# Interface edits in a nanobody against a phosphopantetheine binding protein

The target was a phosphopantetheine binding protein from Streptomycetaceae, possibly a single domain of it. Its site was largely helical, with hydrophobic side chains lying among charged and polar ones.

Target sequence: MRSDDFGALVAEQLAAMLDELGGPALSPAEILGDERTRNRDLTELGLGSLDWMRLAVRIGNETGLELPQSALVDQGSRTVAGWARALAAVAEPGAPAR

Starting nanobody (VHH) sequence: QVQLVESGGGLVQAGGSLRLSCAASGFTSSIEFMAWFRRAPGKEREFVAAIYDSTGSAFYTDSVKGRFTISRDHAKNTVSLQMNSLRPEDTAVYYCAALARDLGSGSNRLSDYWGQGTRVTVSA

The two are predicted to dock like this:
Amino acid sequence: MRSDDFGALVAEQLAAMLDELGGPALSPAEILGDERTRNRDLTELGLGSLDWMRLAVRIGNETGLELPQSALVDQGSRTVAGWARALAAVAEPGAPAR
Amino acid sequence: QVQLVESGGGLVQAGGSLRLSCAASGFTSSIEFMAWFRRAPGKEREFVAAIYDSTGSAFYTDSVKGRFTISRDHAKNTVSLQMNSLRPEDTAVYYCAALARDLGSGSNRLSDYWGQGTRVTVSA
Repeated sequence: MRSDDFGALVAEQLAAMLDELGGPALSPAEILGDERTRNRDLTELGLGSLDWMRLAVRIGNETGLELPQSALVDQGSRTVAGWARALAAVAEPGAPAR
Repeated sequence: QVQLVESGGGLVQAGGSLRLSCAASGFTSSIEFMAWFRRAPGKEREFVAAIYDSTGSAFYTDSVKGRFTISRDHAKNTVSLQMNSLRPEDTAVYYCAALARDLGSGSNRLSDYWGQGTRVTVSA
């Protein structure tokens, strides 16, 4: 699975969670289409201290993959774009391009 | 009524050790993970360590890796944080947290739970 596909999945799960929390009404397309949003720390997008962990649990359930520790705790990597890259790396340790 | 109660905080000299414990009670559903956060004076709460209930996988913020160990006791419904080689910068109020499935209202959504905190002071 390519990084773009994981980006869409992360954005979909984020949008669903923001809607559940009563946060900003962001669609997956709006999240993916805005570089600043893709690269903001998830705690700055309306997720509380544990909400980003909740998001990680949901993504694990959807993909069968576990985000690496660096993606979960490094503020520069705890982003839609960062998690998409991390998932692609875990999924493709020598996998071909599409 | 769901409760998380921390214990084990105190005053310790740099280089020393403390073991924090957090007892969870009143949960009617499965805990997905438990975690420790801390808040130093004048700063925001920051992540320290967490453990997934399903896999037992643990992860840590970089500044505590190799010194702190999180562990989970499912039978007693507790989480512990063994803190070794303590430094003055580890001084903070430490909070236990849990993410658990909420079975009320017919929704299986995940809810946050937080303890009151336990104070750790590391003197030079």

Nothing was tested at the bench; all structures and binding effects are a model's predictions. Each mutant was made from, and compared with, the best design so far, called the parent. Numbering runs sequentially along each chain rather than by an antibody scheme.

## CDR3 and CDR2 at target Arg54 and Leu72

S111H replaced a CDR3 serine that grazed target Arg54. Computed binding was essentially unchanged, and the parent was kept. Histidine made the same marginal contact, suggesting that its ring added little, although binder Ala50 gained contact with target Met53.

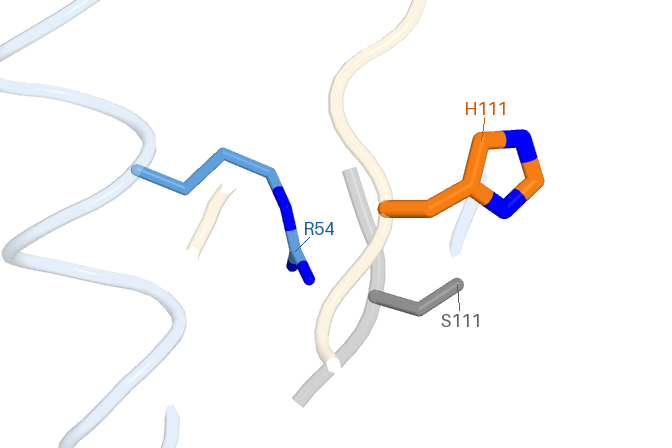
S111H beside target Arg54, with the old side chain in gray, the new one in orange and the target in blue. In every panel, a dashed line is a polar contact in that particular model; the discussion ignores those that don't recur across predictions.

F59S removed a CDR2 ring that lay against target Gln69, Leu72 and Val73. The edit was predicted to diminish binding. The mutant could not be placed reliably on the target, probably because serine was too small and polar to cover this mostly hydrophobic patch.

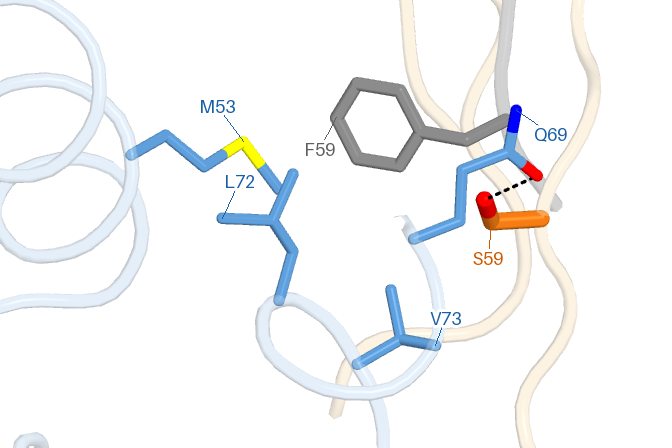
F59S with target Met53, Gln69, Leu72 and Val73.

R109K and D112H came together in CDR3, where Arg109 had no lasting contact and Asp112 touched target Leu50 and formed a salt bridge with Arg54. Computed binding went down. No dependable pose emerged; loss of the salt bridge was a plausible cause, but neither edit was tested alone.

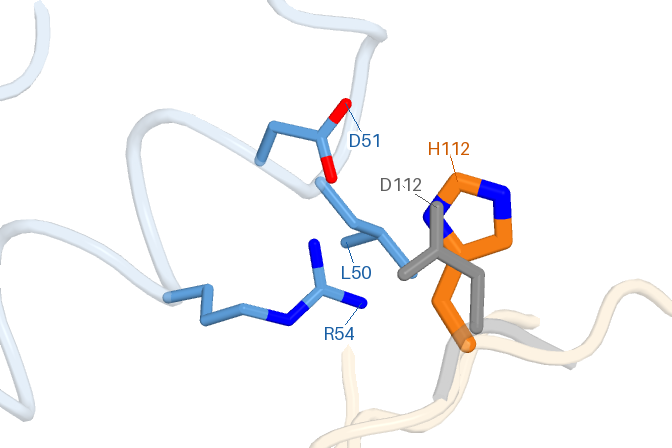
D112H laid onto the parent's pose, with target Leu50, Asp51 and Arg54.

D112E lengthened that salt-bridging side chain by one carbon. Predicted binding stayed about level, and the edit was not adopted. Glutamate touched target Leu50 without bridging to Arg54, so the bridge itself seemed dispensable, at least while the negative charge remained.

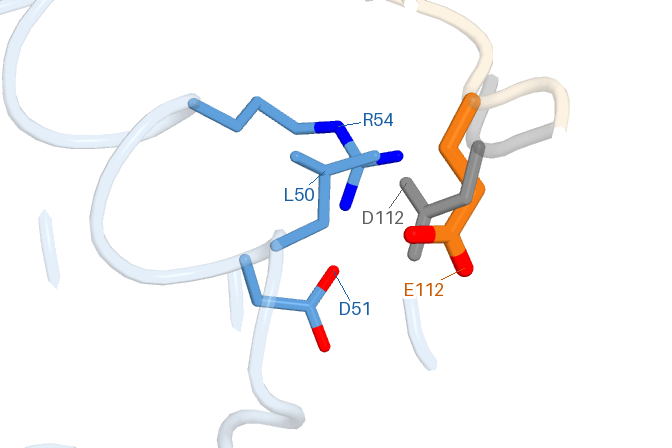
D112E with target Leu50, Asp51 and Arg54.

## The loops around target Val57

F33R put a charge in place of a CDR1 ring resting on target Met53 and Val57. It was expected to hurt. The binding mode became uncertain, perhaps because burying arginine against these nonpolar residues was costly.

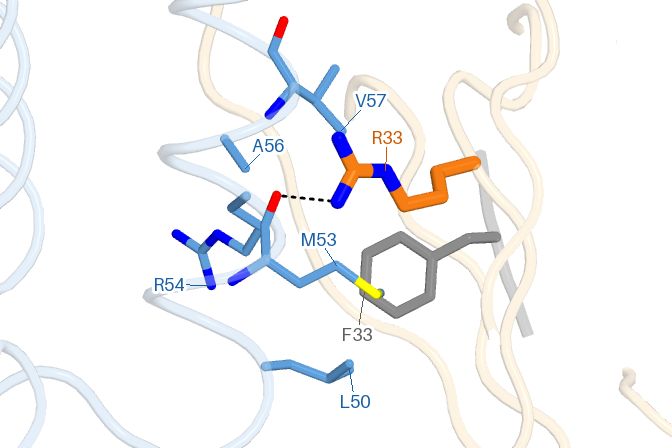
F33R with target Leu50, Met53, Arg54 and Val57.

E32Q in CDR1 was paired with S111K in CDR3. Glu32 had only brushed target Val57, as Ser111 had target Arg54. Computed binding went up, and this mutant became the parent. Gln32 now sat against target Val57, whereas Lys111 made no consistent contact. A neutral amide may have suited the valine better than a carboxylate, though the pair also made the binder more positive and their effects were not separated.

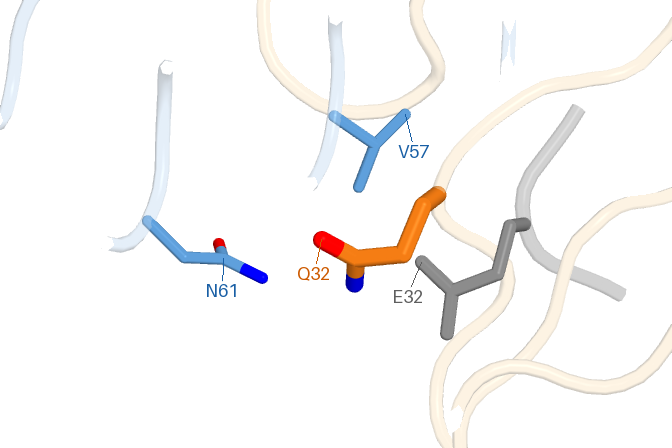
E32Q with target Val57 and Asn61.

Y52L exchanged a CDR2 tyrosine that lay against target Glu66 and Leu72. It was predicted to diminish binding. The model found no convincing placement, which suggested that hydrophobicity alone could not substitute for the flat ring.

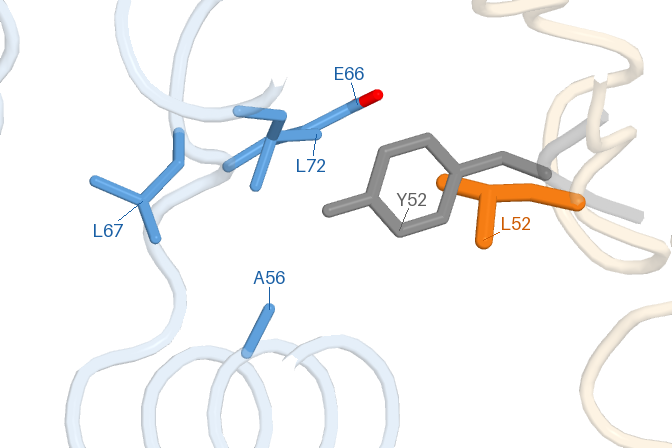
Y52L with target Ala56, Glu66, Leu67 and Leu72.

Y52H altered the same tyrosine, while L110I altered a CDR3 leucine touching target Arg54 and Val57. Together they were expected to hurt. The new contacts were unresolved; either the smaller, more polar ring or isoleucine's branch near the backbone could have spoiled the fit.

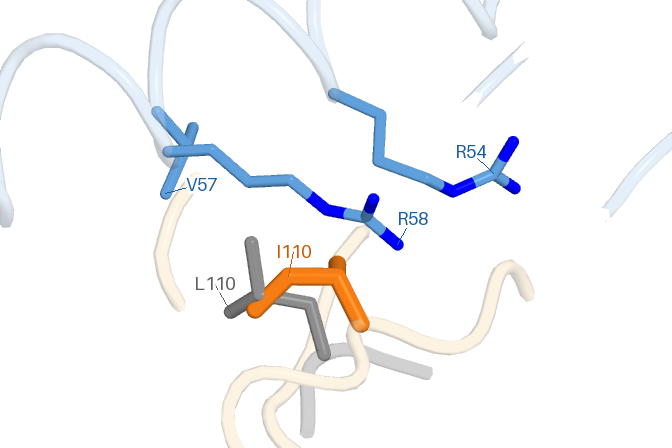
L110I with target Arg54, Val57 and Arg58.

Q32W placed tryptophan where glutamine met target Val57. Computed binding went down sharply. No trustworthy pose remained, and the indole may have been too bulky for this position.

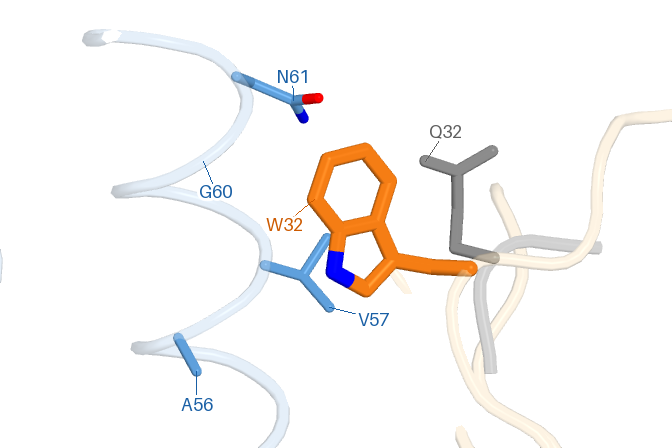
Q32W with target Ala56, Val57, Gly60 and Asn61.

Y52D and L110I replaced the ring beside target Glu66 and Leu72 and the leucine beside target Arg54 and Val57. The pair was predicted to diminish binding. Its geometry was uncertain. Aspartate would give up ring packing and might repel Glu66, although L110I could also have contributed.

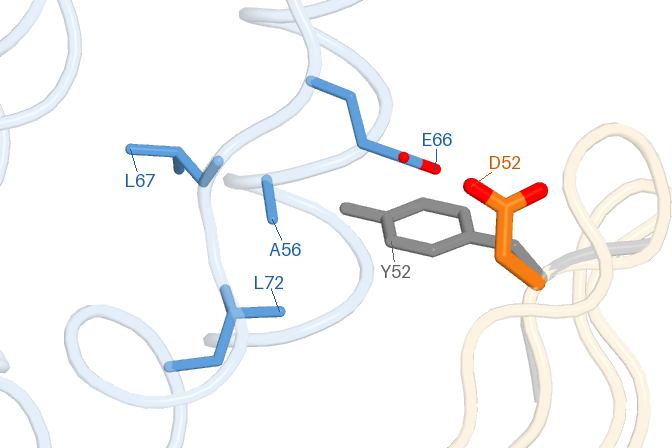
Y52D laid onto the parent's pose, with target Glu66, Leu67 and Leu72.

Q32T shortened the side chain on target Val57, and L99Q changed a CDR3 leucine nestled against target Leu50, Met53 and Arg54. This mutant was expected to hurt binding severely. It could not be positioned with confidence. A polar amide in leucine's largely nonpolar surroundings was one likely cost, and threonine's shorter reach possibly another.

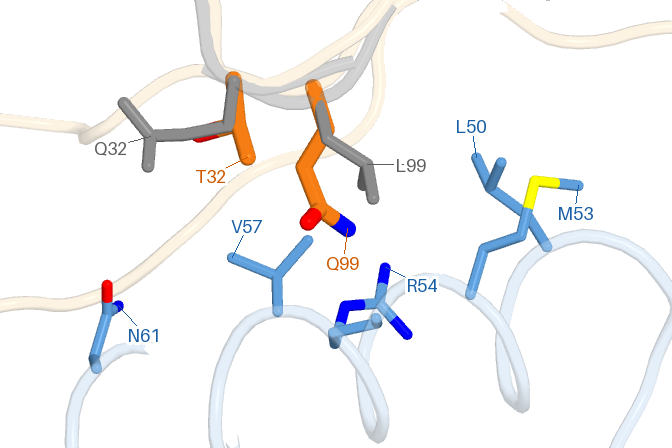
L99Q and Q32T laid onto the parent's pose, with target Leu50, Met53, Arg54 and Val57.

## Target Met53, Asn61 and the Glu66 loop

Y52K and F59N replaced the two CDR2 rings that together covered target Glu66, Gln69, Leu72 and Val73. Computed binding fell steeply. No reliable complex was obtained; presumably any attraction between lysine and Glu66 could not repay the lost aromatic packing.

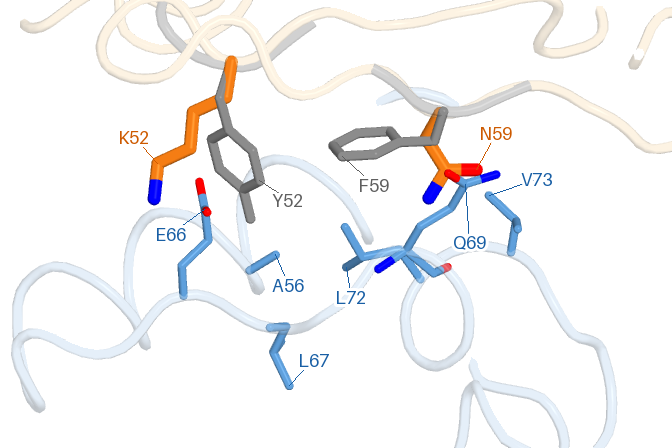
F59N and Y52K laid onto the parent's pose, with target Glu66, Gln69, Leu72 and Val73.

F33L substituted leucine for the ring on target Met53 and Val57. It was predicted to boost binding and was carried forward. Leucine kept both contacts, and binder Ala58 gained a backbone hydrogen bond to target Gln69. Binder Ala35 and Phe47 lost contact with target Met53 and Trp52, respectively, while binder Asp112 no longer lay near the like charge of target Asp51. A smaller but still nonpolar side chain may have let the interface settle more favorably.

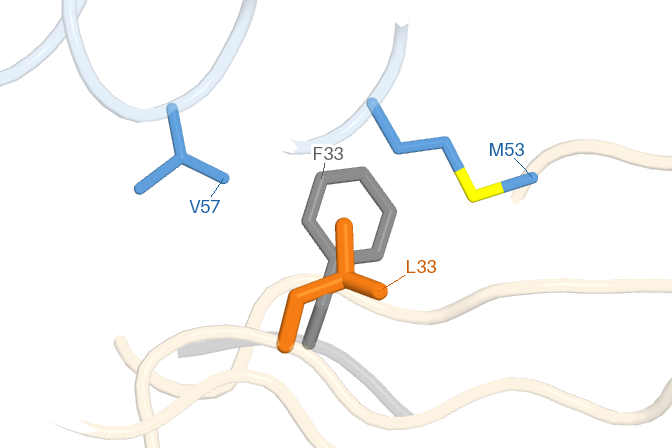
F33L with target Met53 and Val57.

T55S removed a methyl group from a CDR2 threonine hydrogen-bonded to target Glu66. Computed binding went up, making this mutant the parent. Serine formed the same bond, so the contacts did not explain the gain.

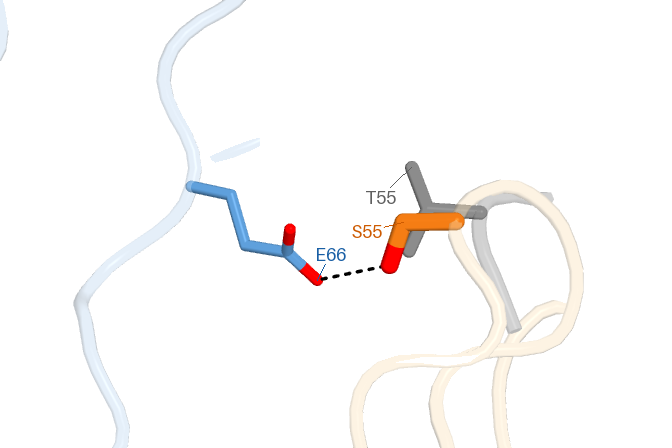
T55S with target Glu66.

Y52R and L99R introduced arginines in place of the tyrosine on target Glu66 and Leu72 and the leucine on target Leu50, Met53 and Arg54. They were predicted to diminish binding greatly. The pose was indeterminate. Both edits probably sacrificed hydrophobic packing, and binder Arg99 may also have repelled target Arg54.

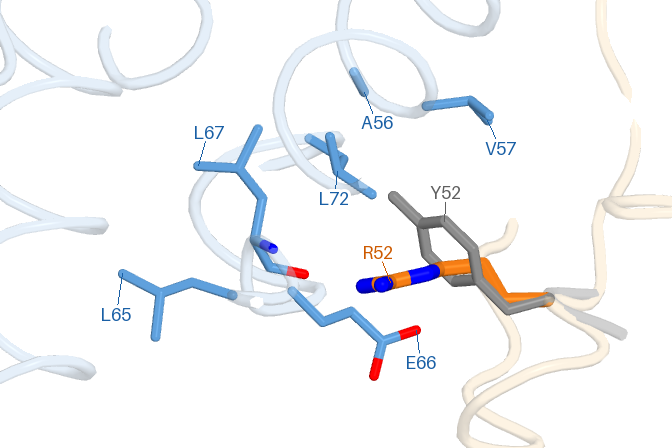
Y52R laid onto the parent's pose, with target Val57, Glu66 and Leu72.

Q32Y was combined with R101K. In this parent, Gln32 touched target Val57 and hydrogen-bonded to Asn61, which CDR3 Arg101 only skimmed. Computed binding dropped markedly. Tyr32 lay against both target residues without the hydrogen bond, and Lys101 had no persistent contact. The lost bond or the added bulk, as with tryptophan, may have been responsible, but a role for R101K could not be excluded.

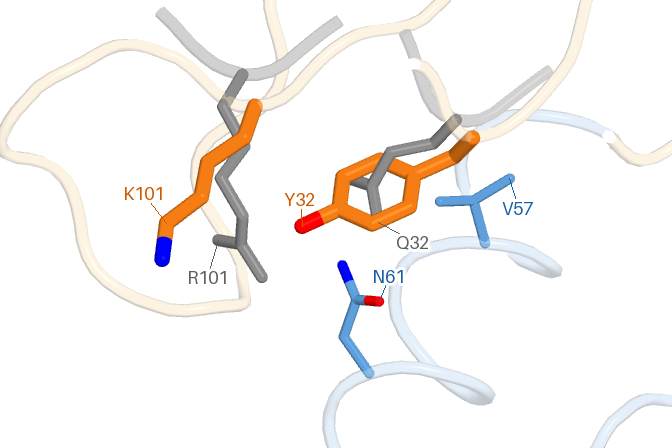
Q32Y and R101K with target Val57 and Asn61.

Y52F removed the hydroxyl from the ring on target Glu66 and Leu72, while R109Y replaced a CDR3 arginine with no regular target partner. The pair was expected to help, and both edits were kept. Phe52 retained its contacts and added target Val57, Tyr109 lightly touched target Arg58, and binder Ala50 met target Met53. A less polar ring may have seated better beside the valine, although neither edit was isolated.

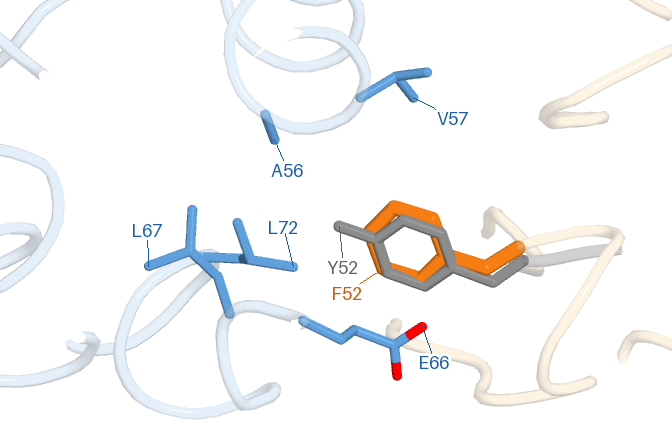
Y52F with target Val57, Glu66, Leu67 and Leu72.

## The whole interface

The best design carried E32Q, F33L, Y52F, T55S, R109Y and S111K. Its computed binding was far above that of the starting nanobody, and its interface was modelled with confidence.

Final sequence: QVQLVESGGGLVQAGGSLRLSCAASGFTSSIQLMAWFRRAPGKEREFVAAIFDSSGSAFYTDSVKGRFTISRDHAKNTVSLQMNSLRPEDTAVYYCAALARDLGSGSNYLKDYWGQGTRVTVSA

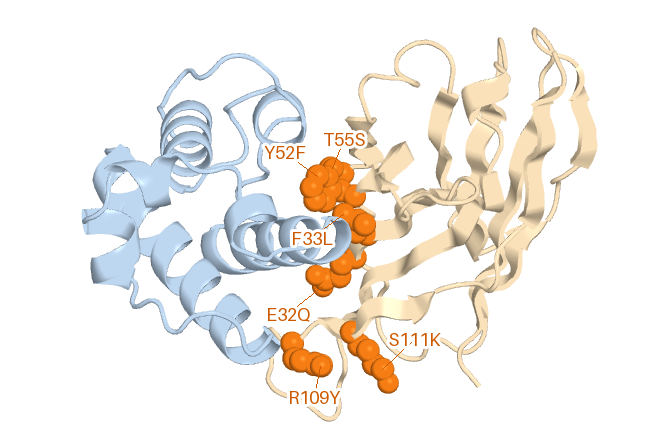
The final complex, with the target in pale blue, the binder in pale orange and side chains that differ from the start as orange spheres.

The predictions favored nonpolar cover for target Leu50, Met53 and Val57, supplied by binder Leu33, Leu99 and Leu110 with the unedited Phe37, Phe47, Ala50 and Trp114. At binder position 33, leucine was preferred to phenylalanine. Around target Leu72, they favored aromatic rings at binder positions 52 and 59, both phenylalanine in the best design.

Polar contacts completed the modelled interface: binder Gln32 with target Asn61, binder Ser55 and Ser57 with target Glu66, and binder Asp112 with target Arg54, though glutamate served about as well at 112. Single edits argued against tryptophan at binder position 32, arginine at 33, leucine at 52 and serine at 59. Less certainly, because the edits came in pairs, the predictions also favored avoiding tyrosine or threonine at 32, charged or strongly polar residues at 52 and 99, isoleucine at 110 and loss of the acid at 112.